The target is a stress-response A/B barrel domain-containing protein from Armatimonadota.

Target sequence: MFFHAVYFYPREDAQPGDAEALAEGCRTLASIPGLTFFSVGHAAGTPREVVDNSYAVALLTAFADTAGHDVYQDHPVHLAFIAANKHLWSRVQVYDSIVE

Starting nanobody, numbered sequentially along the chain: QVQLVESGGGMVQPGGSLRLSCAASGFTFSDYYMSWVRRAPGKGPEWVSYINNDGSFTDYADSVKGRFTISRDNAKNTLYLQMNSLKPEDTALYYCARIEFLEDWSADEIWGQGTQVTVSS

The predicted pose of the binder on its target:
Amino acid sequence: MFFHAVYFYPREDAQPGDAEALAEGCRTLASIPGLTFFSVGHAAGTPREVVDNSYAVALLTAFADTAGHDVYQDHPVHLAFIAANKHLWSRVQVYDSIVE
Amino acid sequence: QVQLVESGGGMVQPGGSLRLSCAASGFTFSDYYMSWVRRAPGKGPEWVSYINNDGSFTDYADSVKGRFTISRDNAKNTLYLQMNSLKPEDTALYYCARIEFLEDWSADEIWGQGTQVTVSS
């Protein structure tokens, strides 16, 4: 199993509603074939210093294997999402992991 | 030199139609994904529509879905936007944009000069 975890960080000039708009954009990705898990969320706000609470949106996905992830990454829906929503983030952080 | 030249804008009554064109030169048009972006007076840019390199996939902002159609003719190096059922809120400067996606989830965009669309009674 391949987990693809993406965390979107806000812009310095972020406006009210930008995080919700980005989350809504992320939900369009659910239509891409090969997903075994799909979720869109926000920072839980737990207090320990090791917890990064500074991202706006978490997009957590899973695939059966690396090939499923590679198809997702280049899928036209995924590229359209980037084109439509890239103005809503300052950067993204990605963690890819393999679970047996 | 990369060049994008939009045309086909103008004044139209609500409910009317316009067809925008974008002539591309200075690059291999069929290798690039393209979009239309608009900027209403006093507002920031708003993504309108997107088309992949061979035209097999298109997507639209919710505000224009069902009314606007993006297309491309790779033999003529031309991008199009057919706009039907136009509303006053569609009034904006419309830009053709070339998109090159980068590995950090950013994109390099090159915009044309824009063509004005004005919808008023």

All structures and changes in binding described here come from computation, not from experiment.

Problem: How does the mutation Y33H, in the nanobody's CDR1, affect predicted binding?

Solution: Predicted binding is reduced, so the starting design remains the parent sequence, the best so far and the basis for the next candidate. Y33 rests against L79 on a target helix, whereas the histidine candidate cannot be placed reliably. A smaller, more polar ring may cover the leucine less well.

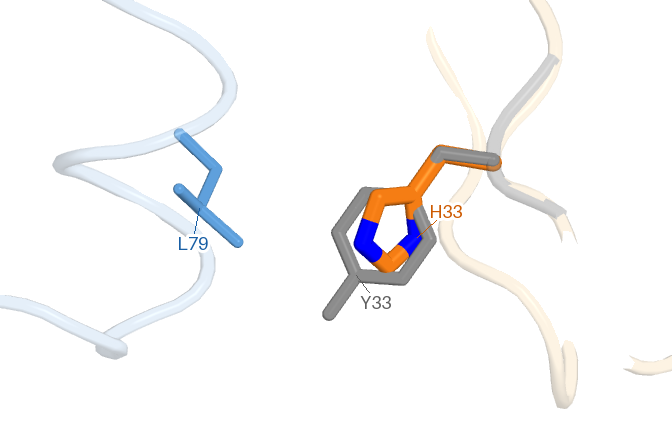
Y33H is overlaid on the parent's pose beside target L79, with the old side chain gray, the new one orange and the target residue blue. Throughout, dashed lines are the polar contacts of just the one model drawn; only those that persist from model to model count as bonds in the text.

Problem: What follows from E103D in CDR3?

Solution: The calculation disfavors it, and it is dropped. E103 has no consistent target partner, and the aspartate candidate has no dependable pose. The side chain keeps its charge and loses one methylene, but the contacts do not explain the result.

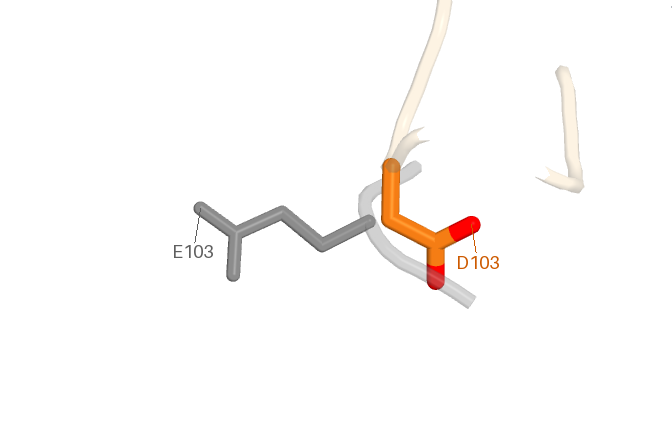
The close-up shows E103D, with no target residue near enough to be drawn.

Problem: How does Y33A in CDR1 compare with the parent sequence?

Solution: It is predicted to be harmful and is not kept. Alanine removes the ring that meets target L79, and the binder's placement becomes uncertain. Lost nonpolar contact is a plausible cause in this sequence background.

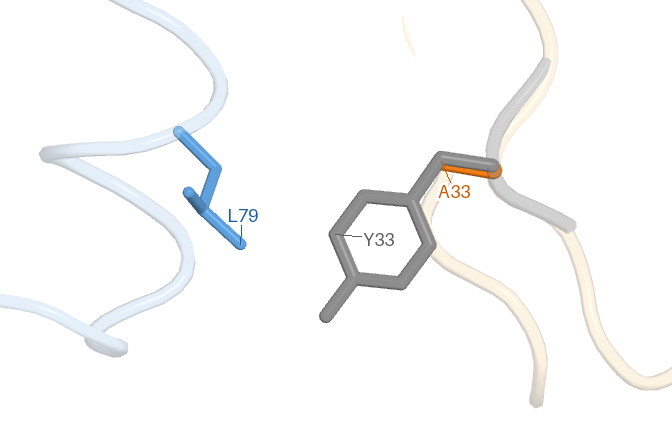
Y33A is laid onto the parent's pose next to target L79.

Problem: What is the effect of Y50F in CDR2?

Solution: Predicted binding is greatly improved, and Y50F enters the parent sequence. Tyrosine touches target L79 and A80; phenylalanine keeps both and adds A83, while binder F57 gains contact with target A80. Removing the hydroxyl probably lets the ring settle on this nonpolar helix face without burying a polar group.

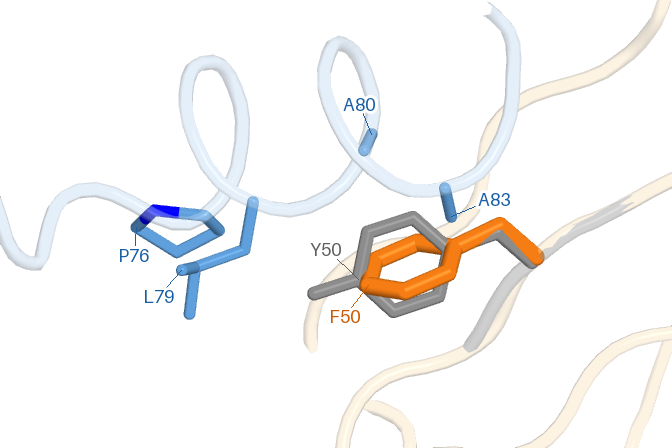
Y50F is shown with target P76, L79, A80 and A83.

Problem: How does a candidate with F101W in CDR3 fare?

Solution: It is computed to be strongly unfavorable, so F101 stays. Both rings contact L79, I82 and A83 on the target helix, so the contacts alone do not account for the difference. The bulkier indole may fit the same space with more strain.

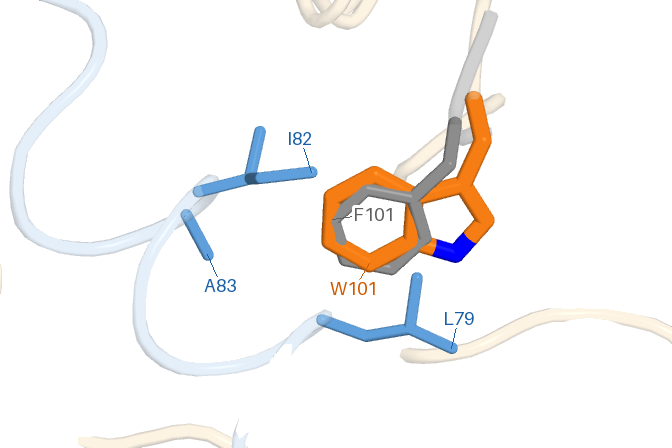
F101W appears alongside target L79, I82 and A83.

Problem: What does F57V do in CDR2?

Solution: It is predicted to diminish binding sharply and is discarded. F57 lies across target P76, V77 and A80, but valine yields no trustworthy pose. Though hydrophobic, a short branched side chain probably cannot span this patch as a flat ring does.

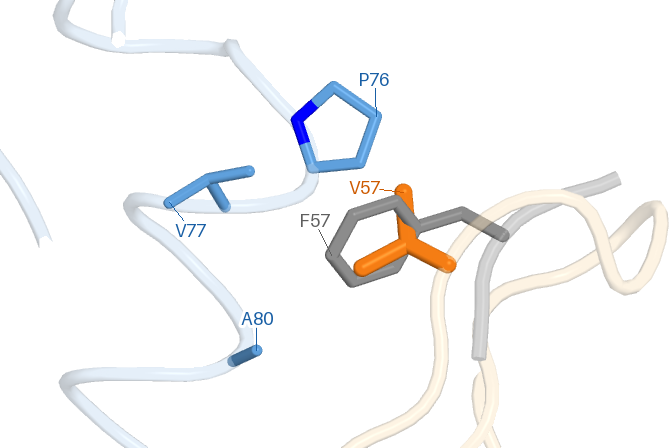
F57V is drawn with target P76, V77 and A80.

Problem: What happens with F101Y in CDR3?

Solution: Predicted binding is essentially unchanged, and the parent sequence keeps F101. Tyrosine retains contact with target L79 and I82 and forms a hydrogen bond to the L79 backbone, but loses A83. The polar gain and the packing loss may roughly cancel.

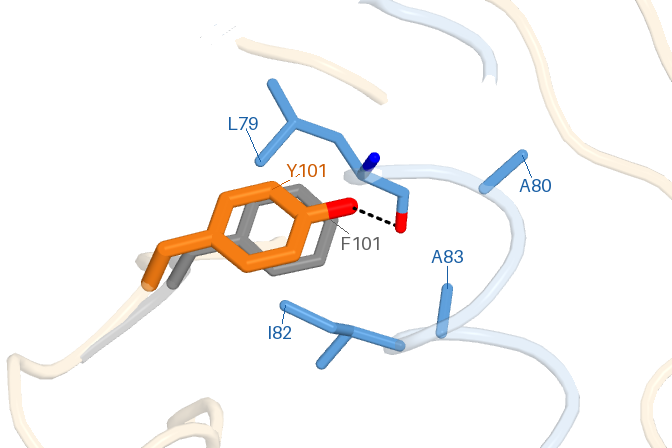
F101Y is shown among target L79, A80, I82 and A83.

Problem: How does the calculation treat F101R at the same position?

Solution: It strongly disfavors the mutation, which is set aside. Phenylalanine's packing against target L79, I82 and A83 gives way to an uncertain pose. A flexible, charged side chain is presumably a poor match for these nonpolar residues.

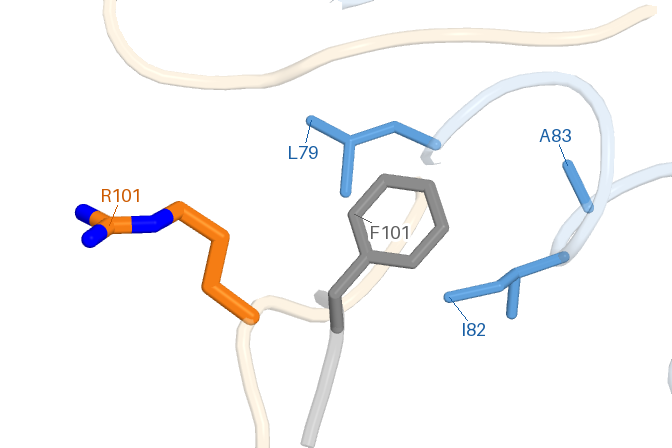
F101R is superimposed on the parent's pose near target L79, I82 and A83.

Problem: What is the result of W105Y in CDR3?

Solution: It is predicted to boost binding and is carried forward. Tryptophan contacts V6, F8 and V92 on the target's strands and H78, F81 and I82 nearby. Tyrosine keeps all but F81 and adds hydrogen bonds to target H4 and Q73, along with packing and a backbone hydrogen bond to target W89. The site seems to suit a ring with a polar tip, which can satisfy both its hydrophobic and its polar residues.

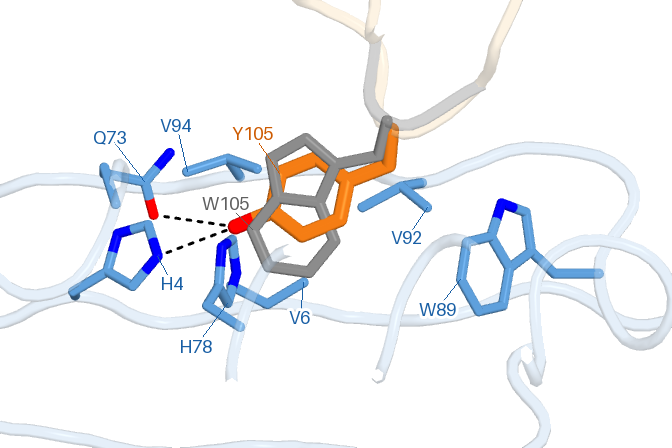
W105Y is shown with target H4, V6, Q73, H78, W89, V92 and V94.

Problem: What does Y33D in CDR1 do to this parent sequence?

Solution: Predicted binding is greatly reduced, and the candidate is rejected. The ring that touches target L79 is gone, and no reliable pose emerges. In this background, a short, charged side chain may be costly beside the leucine.

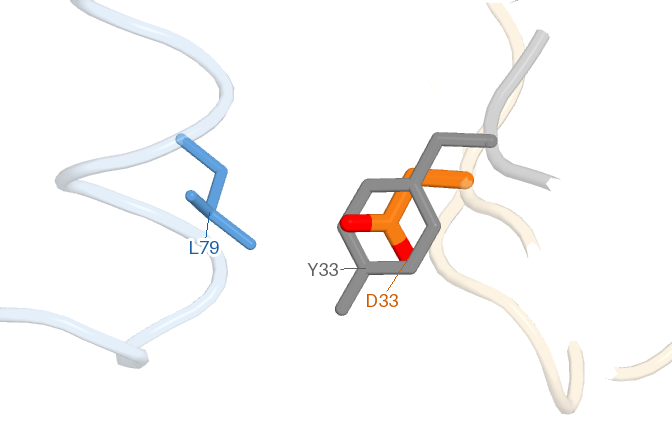
Y33D is pictured next to target L79.

Problem: How does A107Y in CDR3 affect the prediction?

Solution: The mutation is computed to be highly unfavorable, so A107 remains. Alanine sits against target K86, while the tyrosine candidate cannot be positioned with confidence. There may be too little room here for a ring.

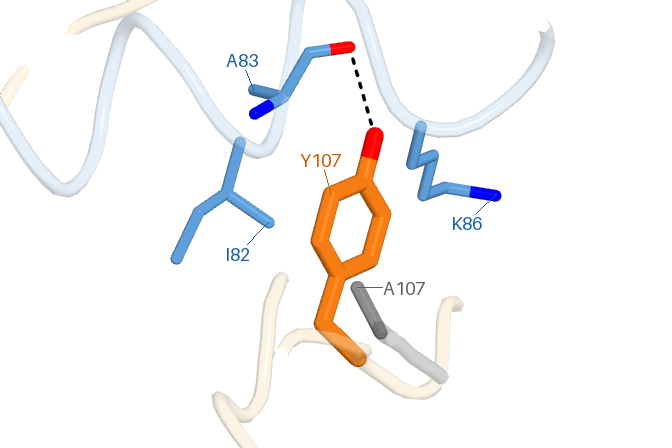
A107Y appears with target I82, A83 and K86.

Problem: What comes of Y33D+L102R, in CDR1 and CDR3?

Solution: The pair is predicted to be helpful, and both mutations join the parent sequence. D33 only grazes target L79, where tyrosine had packed, and binder D59 loses its contact with target A80. Neither leucine nor arginine at binder position 102 has a steady target partner, so the contacts do not explain the gain.

Because Y33D alone is strongly disfavored on the same parent, L102R makes the difference when D33 is present, perhaps by balancing charge or shaping the loops. Its effect without D33 is untested.

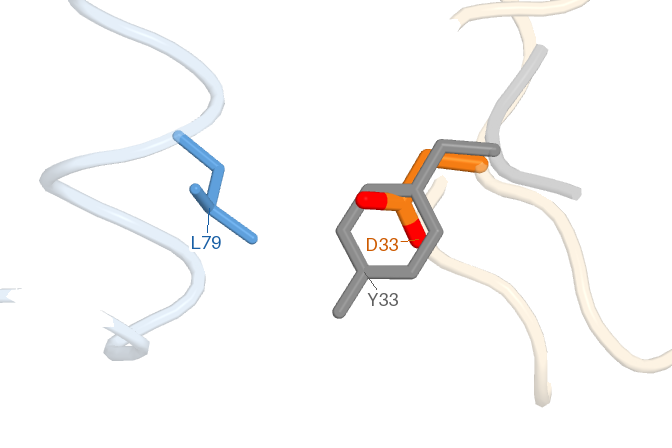
The Y33D mutation of the pair is shown beside target L79.

Problem: What is predicted for Y105R in CDR3?

Solution: Binding is predicted to diminish greatly, and Y105 is retained. Tyrosine combines broad packing with hydrogen bonds to target H4, Q73 and W89; arginine leaves the pose unresolved. Arginine can donate hydrogen bonds, but burying its charge near target V6, F8 and I82 is likely expensive.

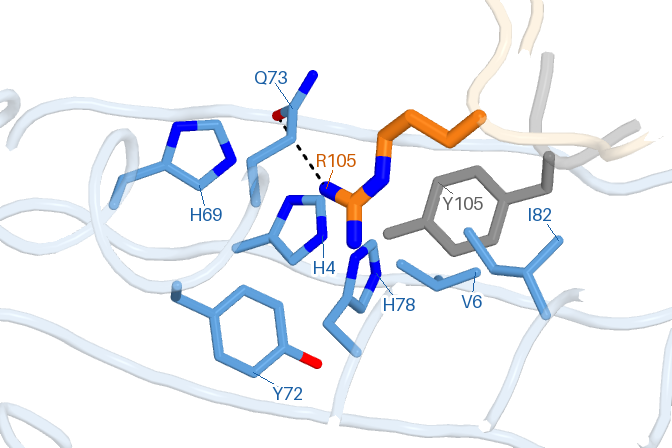
Y105R is drawn among target H4, V6, H69, Y72, Q73, H78 and I82.

Problem: How does Y105I fare at that position?

Solution: The calculation disfavors it, leaving the parent sequence as it is. Of tyrosine's target partners, isoleucine reaches only F8 and V92, and the hydrogen bonds disappear. Binder W47 and F101 also lose contact with target A83. Hydrophobic character alone apparently cannot replace the ring's reach and its hydroxyl.

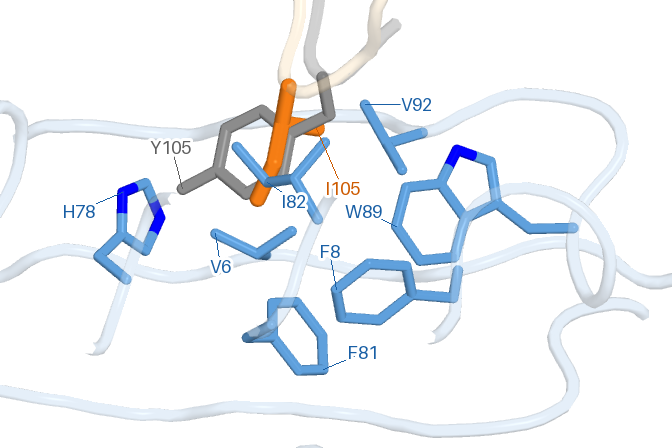
Y105I is shown with target V6, F8, H78, F81, I82, W89 and V92.

Problem: What is the effect of F57A+D104N, in CDR2 and CDR3?

Solution: Together they are predicted to be very harmful, and neither is kept. In the parent, F57 covers target P76 and V77, while D104 only brushes target V92; the candidate has no dependable pose. Losing the ring is a plausible cause, given F57V, but the effects of the two mutations cannot be separated.

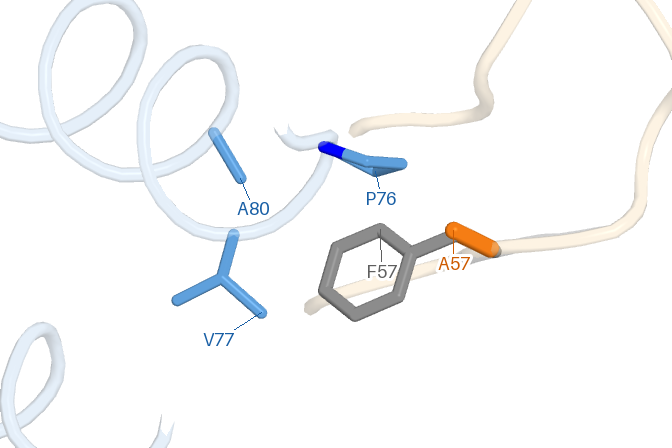
F57A is overlaid on the parent's pose with target P76, V77 and A80.

Problem: What happens with D33W in CDR1?

Solution: Predicted binding is reduced, so D33 stays. Where aspartate scarcely reaches target L79, tryptophan lies against P76, L79 and A80. Binder F50 gains target A84 but loses L79, binder Y105 gains target V94, and binder W47 loses target A83. The large ring may displace its neighbors from better positions, which would explain why added contact brings no benefit.

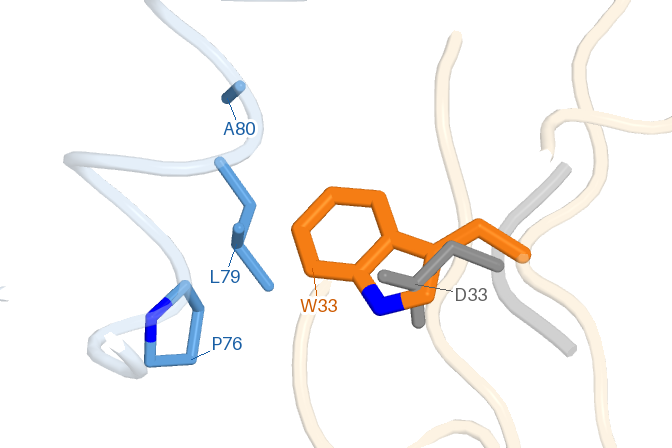
D33W appears beside target P76, L79 and A80.

Problem: How does F57I in CDR2 compare with the parent sequence?

Solution: It is strongly disfavored by the calculation and is not adopted. F57 rests on target P76 and V77, but the isoleucine candidate finds no reliable placement. As with valine, a branched aliphatic group seems a poor substitute for an aromatic face against proline.

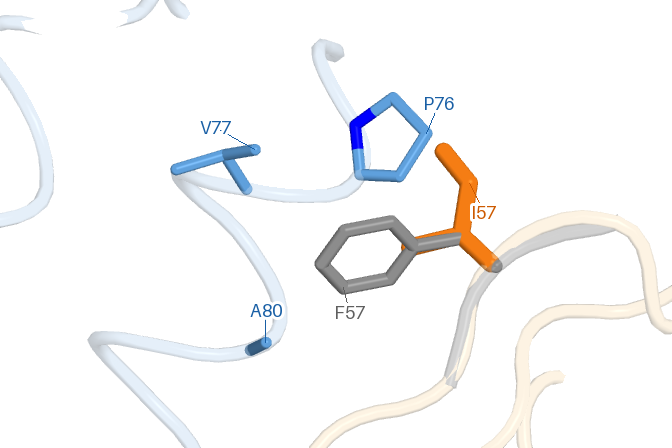
F57I is pictured with target P76, V77 and A80.

Problem: What follows from F50S in CDR2?

Solution: The mutation is computed to be very unfavorable, and F50 is kept. Phenylalanine covers target L79, A80 and A83, whereas serine leaves the pose uncertain. A small polar side chain probably leaves this hydrophobic surface uncovered.

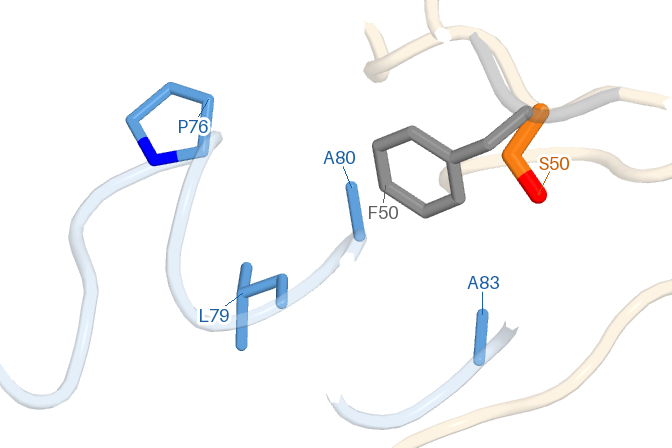
F50S is shown alongside target P76, L79, A80 and A83.

The best design overall carries Y33D+Y50F+L102R+W105Y. Its predicted binding is greatly improved over the start, and its interface is modelled with confidence.

Final sequence: QVQLVESGGGMVQPGGSLRLSCAASGFTFSDYDMSWVRRAPGKGPEWVSFINNDGSFTDYADSVKGRFTISRDNAKNTLYLQMNSLKPEDTALYYCARIEFREDYSADEIWGQGTQVTVSS

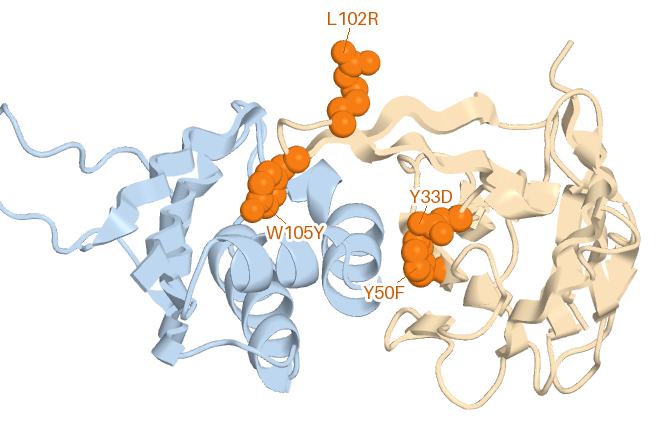
The whole final complex has the target in pale blue and the binder in pale orange, with side chains that differ from the start as orange spheres.

For this target, the predictions favor aromatic rings of moderate size along the nonpolar helix face. Binder F57 covers target P76 and V77, binder F50 covers target L79, A80 and A83, and binder F101 covers target L79, I82 and A83. Phenylalanine is much preferred to tyrosine at 50, while either serves at 101. At binder position 105 they favor tyrosine, which packs between the target's strands and helix and hydrogen-bonds to H4, Q73 and W89.

A small alanine suits binder position 107, beside target K86. Binder E109 forms a salt bridge with that lysine, and framework W47 rests on target A83 and A84, although neither binder position is varied here. Binder D33 is favored in combination with R102 but not alone, and no single mutation tried at 33 helps.

The predictions argue against small or branched aliphatic side chains at binder position 57, serine at 50, arginine at 101 or 105, and isoleucine at 105. They also disfavor extra bulk in the form of tryptophan at 33 or 101 and tyrosine at 107.